# Mutating a minibinder against an Lrp/AsnC family regulator

The target is an Lrp/AsnC family transcriptional regulator from Cellvibrionales.

Target sequence: MSLRVFISIKTNQHNEKWASKFKAVVDKIPGVQEVYRMGGETDYLLKAIVKDMPDYDRLYQQLIKADLFDVSAGFVMEEIKYTSELPL

Starting binder sequence: SKKSPYEIVKEMLEEEAEEVKKSNSEVYEPKVIELDGSLFSSEELQDLIDIVKKNPKLNISIKIKYPQ

Predicted structure:
């Protein structure tokens, strides 16, 4: 029925101005459920739910308004375990 | 005529899905297929995702990257 996707984002703009812009952009995207600032190679990780790939494409077009540097999207193919605790 | 990136990946996935049905194997090694988002339409990506989701024994994950 729906697609769950985890979007990994790297930014080349490590400043408060960009971070505020990024937050404003993601706050307006209905399918984005969770956003985390990460340690390691990825700067931000987004958990999103979309209806289908055309819907994902629309989400992606909104997301890039935040001037992203490197974006990759991993789609959940199978849910092996789910709990209402912390998502990851 | 030449096969599109979509046709190449689709045929590979369909062949692997048929092999899984014949082998009756329990577990396959996890595999990530990385696709360049600029080379596929959203409809083509939907088809590929559907094939993988219908065949969980393949143990394949699809990752889409976007070049700068």

All structures here, and all verdicts on whether binding rises, falls or holds, are computed rather than measured.

1. In the starting binder, K53 touches the target's S2, L3 and M77, while I62, I64 and Y66 pair backbones with the target's F75, A73 and V71. Does K53->L/I62->L/I64->R/Y66->L bind more tightly or more loosely? Result: More loosely, by prediction, and the start remains the parent sequence. No reliable pose emerges, but arginine may be a poor neighbor for the target's nonpolar F75.

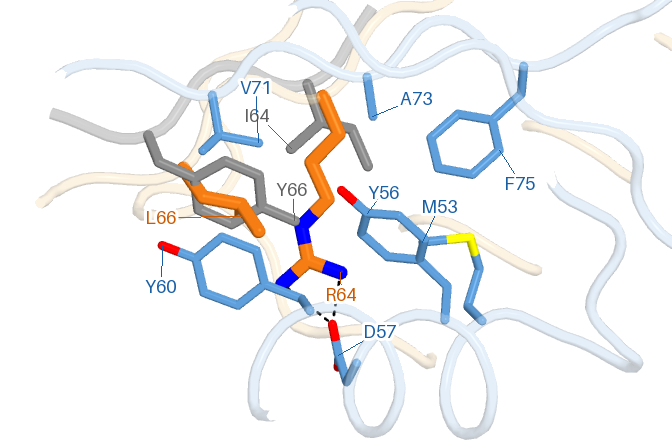
Y66->L and I64->R near the target's Y56, Y60 and F75, with old side chains gray, new ones orange and target residues blue. Throughout, dashed lines are the polar contacts of just the one model drawn; a bond that most other predictions lack is treated as absent in the text.

2. Binder Q46 and Q68 hydrogen-bond to the target backbone at M53 and F69, and binder I64 rests against the target's F75. Does Q46->F/I64->V/Q68->W reduce binding? Result: Yes, predicted binding falls. The binder cannot be placed with confidence, though replacing the glutamines may sacrifice their hydrogen bonds.

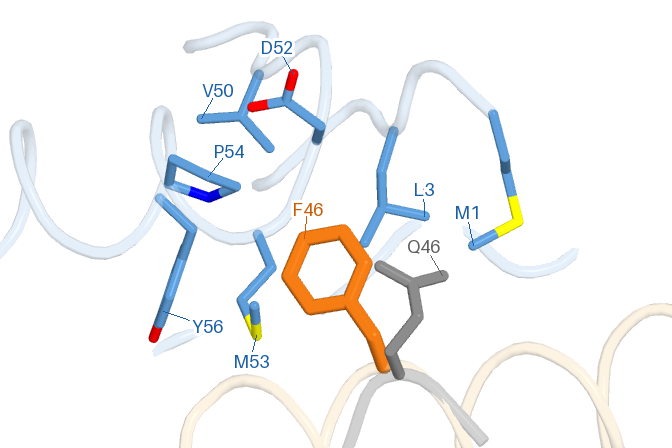
Q46->F near the target's D52, M53 and P54.

3. On the binder's second helix, L45 touches the target's M53, and I49 sits against the target's L3, M53, F75 and M77. What happens to binding with L45->F/I49->W? Result: It is predicted to rise, and this becomes the parent sequence. The aromatic rings keep the same partners and probably fill this hydrophobic patch better, though neither can be credited alone. Binder K53 gains a hydrogen bond to the target's M77 backbone, while binder I62 loses its backbone pairing.

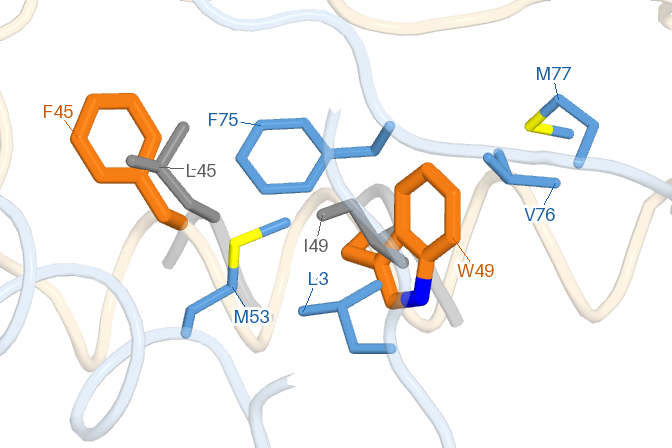
I49->W and L45->F beside the target's L3, M53, F75 and M77.

4. I60, on the binder's second strand, only grazes the target's M77. True or false: I60->A changes binding very little. Result: False; computed binding improves, and the mutation is kept. Alanine also just grazes M77, but binder I62 pairs with the target's F75 again and binder I64 reaches the target's Y56. A smaller side chain may let the strand settle.

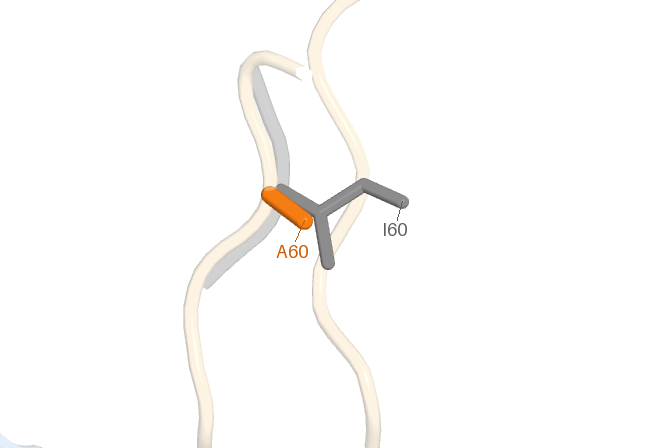
I60->A, with no target residue near enough to draw.

5. Binder K63 brushes the target's S72 and A73, while binder Y66 lies against the target's Y56, Y60 and V71, hydrogen-bonding to Y56. Is K63->I/Y66->H tighter or looser than the parent sequence? Result: Neither; it is predicted to bind about as well and is not adopted. Histidine loses the packing on Y56 but keeps the hydrogen bond, which may be enough.

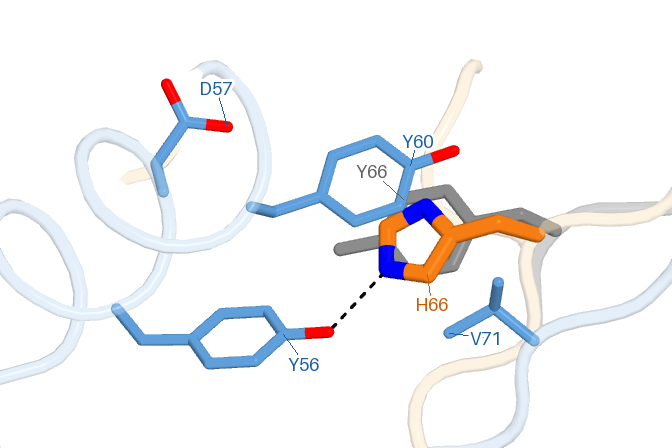
Y66->H among the target's Y56, Y60 and V71.

6. Binder S42 touches the target's P54 and D57, binder K65 touches the target's S72, and binder Y66 hydrogen-bonds to the target's Y56. Does S42->D/K65->T/Y66->N reduce binding? Result: Yes, the predicted loss is large. D42 puts a negative charge near the target's acidic D57, N66 loses Y56, and T65 makes only faint contact. Repulsion and lost contacts could both contribute.

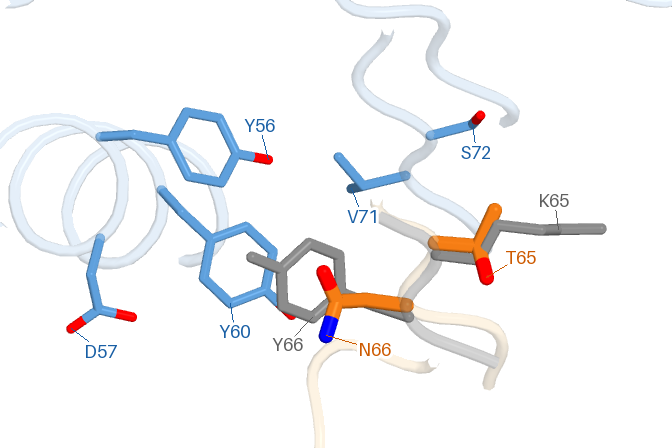
Y66->N and K65->T near the target's Y56, Y60, V71 and S72.

7. Binder N24, in a loop, and I33, in the first strand, make no lasting target contact, whereas Y66 meets the target's Y56, Y60 and V71. What happens with N24->G/I33->L/Y66->H? Result: Predicted binding goes up, and all three mutations join the parent sequence. H66 keeps the hydrogen bond to Y56, but the contacts do not explain the gain. Since histidine also featured in the neutral design 5, the remote mutations may help through the binder's fold.

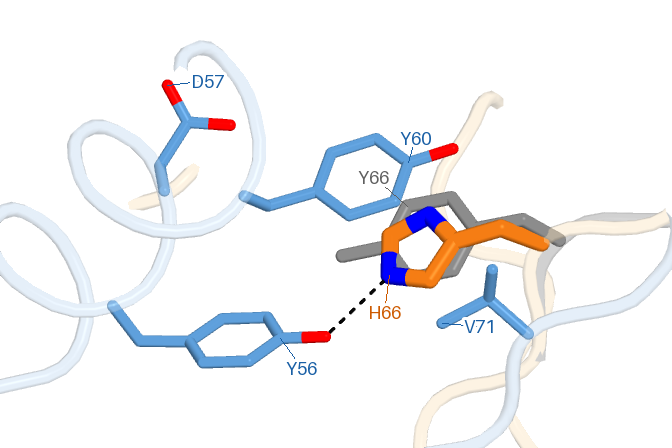
Y66->H beside the target's Y56, D57, Y60 and V71.

8. Binder S42 lies by the target's P54 and D57, and binder K63 by the target's S72. Binder K53 and H66 hydrogen-bond to the target's M77 and Y56. True or false: S42->D/K53->I/K63->F/H66->R changes binding very little. Result: False; predicted binding deteriorates sharply. Without a trustworthy pose, charge repulsion at D57 and disrupted hydrogen bonds are only suspects.

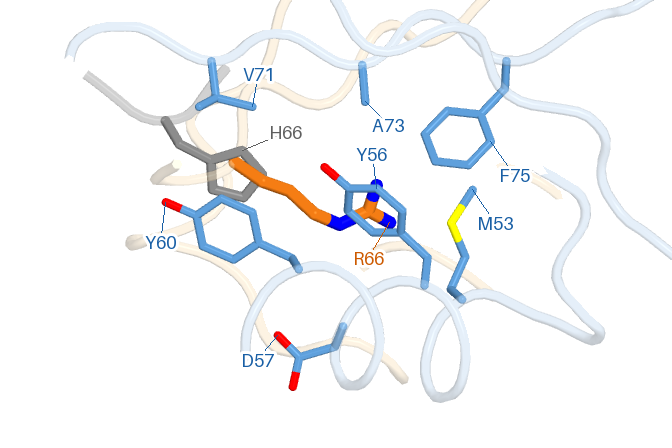
H66->R, overlaid on the earlier design's pose, near the target's Y56, Y60 and V71.

9. Binder S42 touches the target's P54 and D57, binder F45 its M53, and binder I64 its Y56 and F75. Does S42->V/F45->Q/I64->V bind more tightly or more loosely? Result: More loosely, the prediction says. Those partners all remain, and V42 adds M53, so lost contacts are not the explanation. Polar glutamine and the shorter V64 may cover the hydrophobic surface less well.

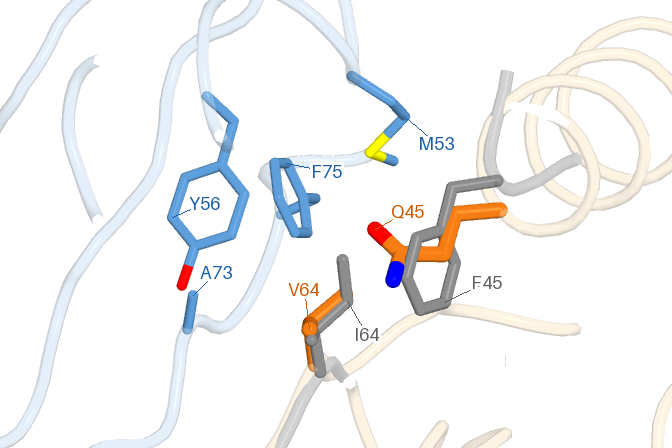
I64->V and F45->Q near the target's M53, Y56 and F75.

10. Binder S42, F45 and I64 have the partners just described, and binder Q68 leans on the target's F69. Does S42->P/F45->P/I64->V/Q68->N reduce binding? Result: Yes, modelled binding weakens. The contacts persist, and N68 adds a backbone hydrogen bond to the target's D70. The cost may instead be helix strain, since proline cannot donate a backbone hydrogen bond.

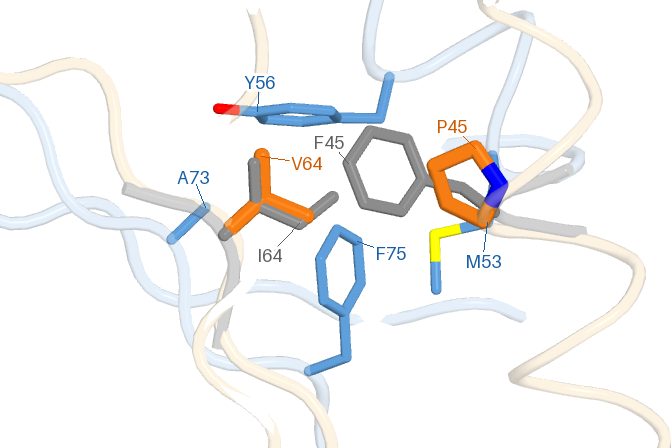
I64->V and F45->P near the target's M53, Y56 and F75.

11. Binder V52 skims the target's M77, and binder H66 hydrogen-bonds to the target's Y56. What happens with V52->A/H66->D? Result: Binding is expected to drop steeply. A52 still skims M77, and D66 keeps the target's Y60 and the backbone pairing, but loses the Y56 bond and the packing on the target's V71. A short, charged side chain probably suits this aromatic site poorly.

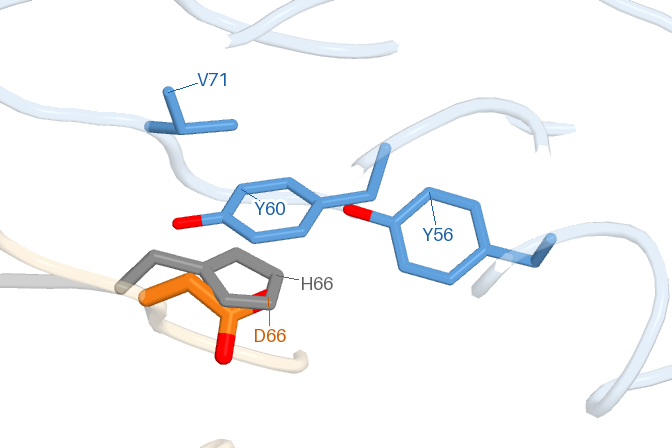
H66->D beside the target's Y56, Y60 and V71.

12. Binder I62 pairs backbones with the target's F75, and binder H66 engages the target's Y56, Y60 and V71. True or false: I62->D/H66->L makes little difference. Result: False; computed binding is far weaker, and the pose is uncertain. Leucine's side chain cannot hydrogen-bond to Y56, and aspartate tends to destabilize strands, so either could be responsible.

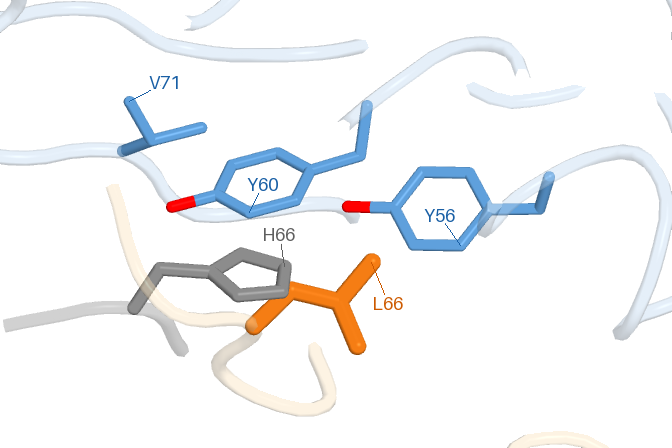
H66->L, overlaid on the earlier design's pose, beside the target's Y56, Y60 and V71.

13. Binder Q46 hydrogen-bonds to the target's M53 backbone, binder W49 covers its L3, M53, F75 and M77, and binder K65 brushes its V71 and S72. Is Q46->Y/W49->Y/K65->V tighter or looser? Result: Much looser, by prediction. Y46 loses the hydrogen bond, and Y49 gives up M53 and F75 while bonding to the target's V76 backbone. V65 stays peripheral. The new bond apparently cannot offset the losses.

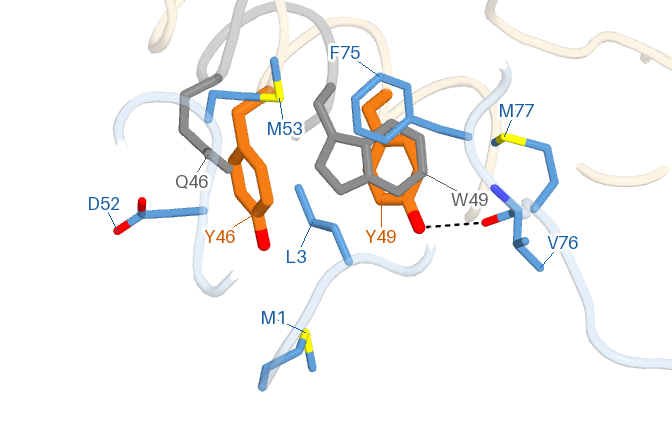
W49->Y and Q46->Y near the target's L3, M53, F75 and V76.

14. Binder F45 touches the target's M53, binder K53 hydrogen-bonds to its M77, binder A60 grazes that same residue, and binder I64 meets its Y56 and F75. Does F45->Q/K53->V/A60->W/I64->T reduce binding? Result: Yes, predicted binding falls heavily. T64 gains hydrogen bonds to the target's Y56 and A73, but Q45 hardly reaches M53, V53 loses the M77 bond, and binder W49 and S61 come off M77. Bulky W60 may undo the benefit of alanine there.

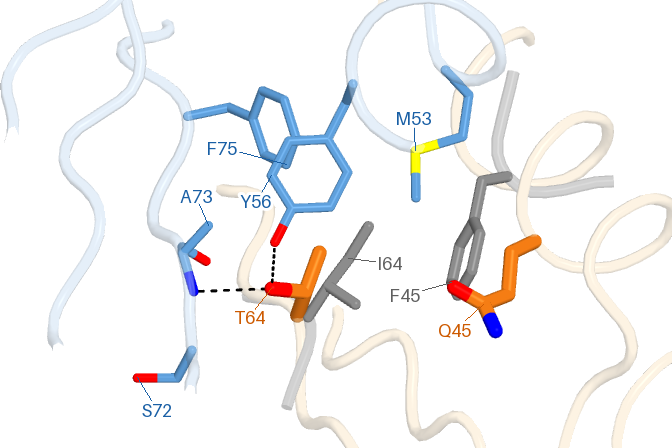
I64->T and F45->Q near the target's M53, Y56, A73 and F75.

15. Binder F45 rests on the target's M53. What happens with F45->Y alone? Result: Predicted binding goes down. Tyrosine still touches M53, so the contacts offer no explanation. Its added hydroxyl may be costly to bury in nonpolar surroundings.

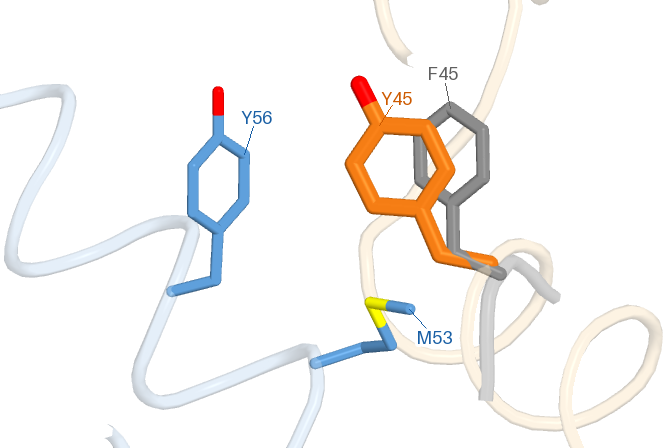
F45->Y beside the target's M53 and Y56.

16. Binder E11 and E14, in the first helix, and L39, in a loop, have no stable target contact, while K63 touches the target's S72. True or false: E11->K/E14->L/L39->D/K63->I changes binding very little. Result: False; predicted binding improves, making this the parent sequence. I63 only brushes the target's S72, A73 and G74, which leaves the gain unexplained. Changes in the binder's stability or charge distribution are possible causes.

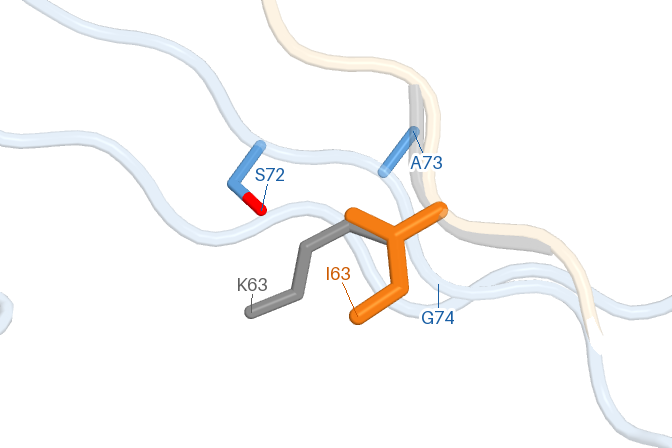
K63->I alongside the target's S72, A73 and G74.

17. Binder I63 lightly touches the target's S72 through G74, and binder I64 sits against its Y56 and F75. Does I63->V/I64->W bind more tightly or more loosely? Result: Neither; modelled binding holds, and the parent sequence stays. V63 remains peripheral, while W64 also reaches the target's M53 and D57. There seems to be room for a large ring, with no clear reward.

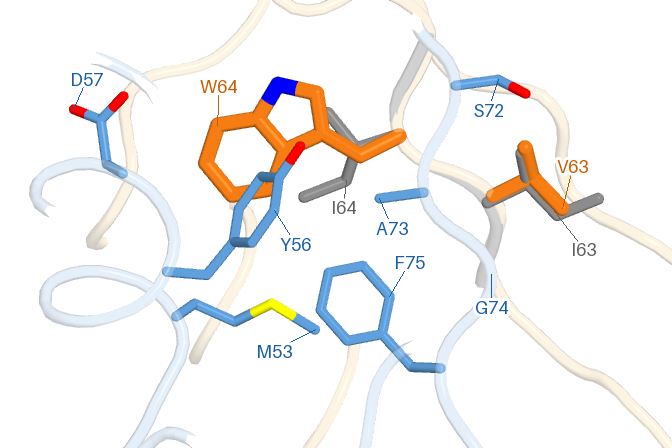
I64->W and I63->V near the target's M53, Y56, D57 and F75.

The best overall is design 16, predicted to bind far better than the start. It carries E11->K/E14->L/N24->G/I33->L/L39->D/L45->F/I49->W/I60->A/K63->I/Y66->H, and its interface is modelled with confidence.

Final binder sequence: SKKSPYEIVKKMLLEEAEEVKKSGSEVYEPKVLELDGSDFSSEEFQDLWDIVKKNPKLNASIIIKHPQ

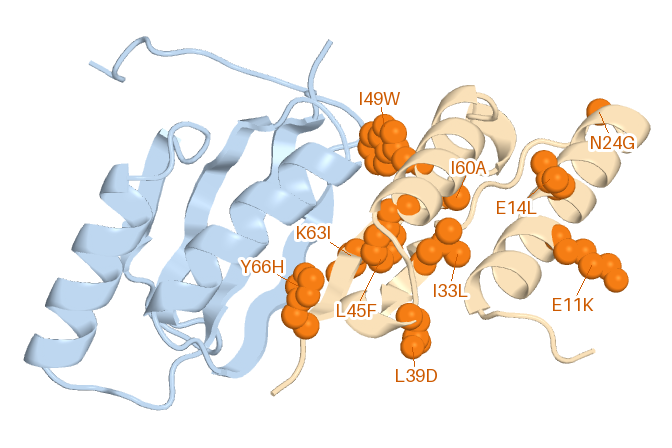
The whole final complex, with the target pale blue, the binder pale orange and side chains that differ from the start as orange spheres.

What does this target want? The predictions favor a binder helix that covers the target's L3, M53, F75 and M77 with large hydrophobic rings. Binder F45 and W49 do this together, while Q46 hydrogen-bonds to the target backbone. They also favor a binder strand and tail that pair with the target through positions 62, 64, 66 and 68. Isoleucine serves at 62 and 64, with tryptophan tolerated at 64. Position 66 appears to want histidine or tyrosine, rings that can hydrogen-bond to the target's Y56. At position 60, alanine beats isoleucine despite hardly meeting the target.

The predictions disfavor tyrosine at binder position 45. With less certainty, because these mutations came in groups, they also argue against glutamine or proline at 45, aromatics at 46, tyrosine at 49, aspartate at 62, smaller or polar residues at 64, and non-aromatic residues at 66. The same caution applies to aspartate at 42, which faces the target's negatively charged D57.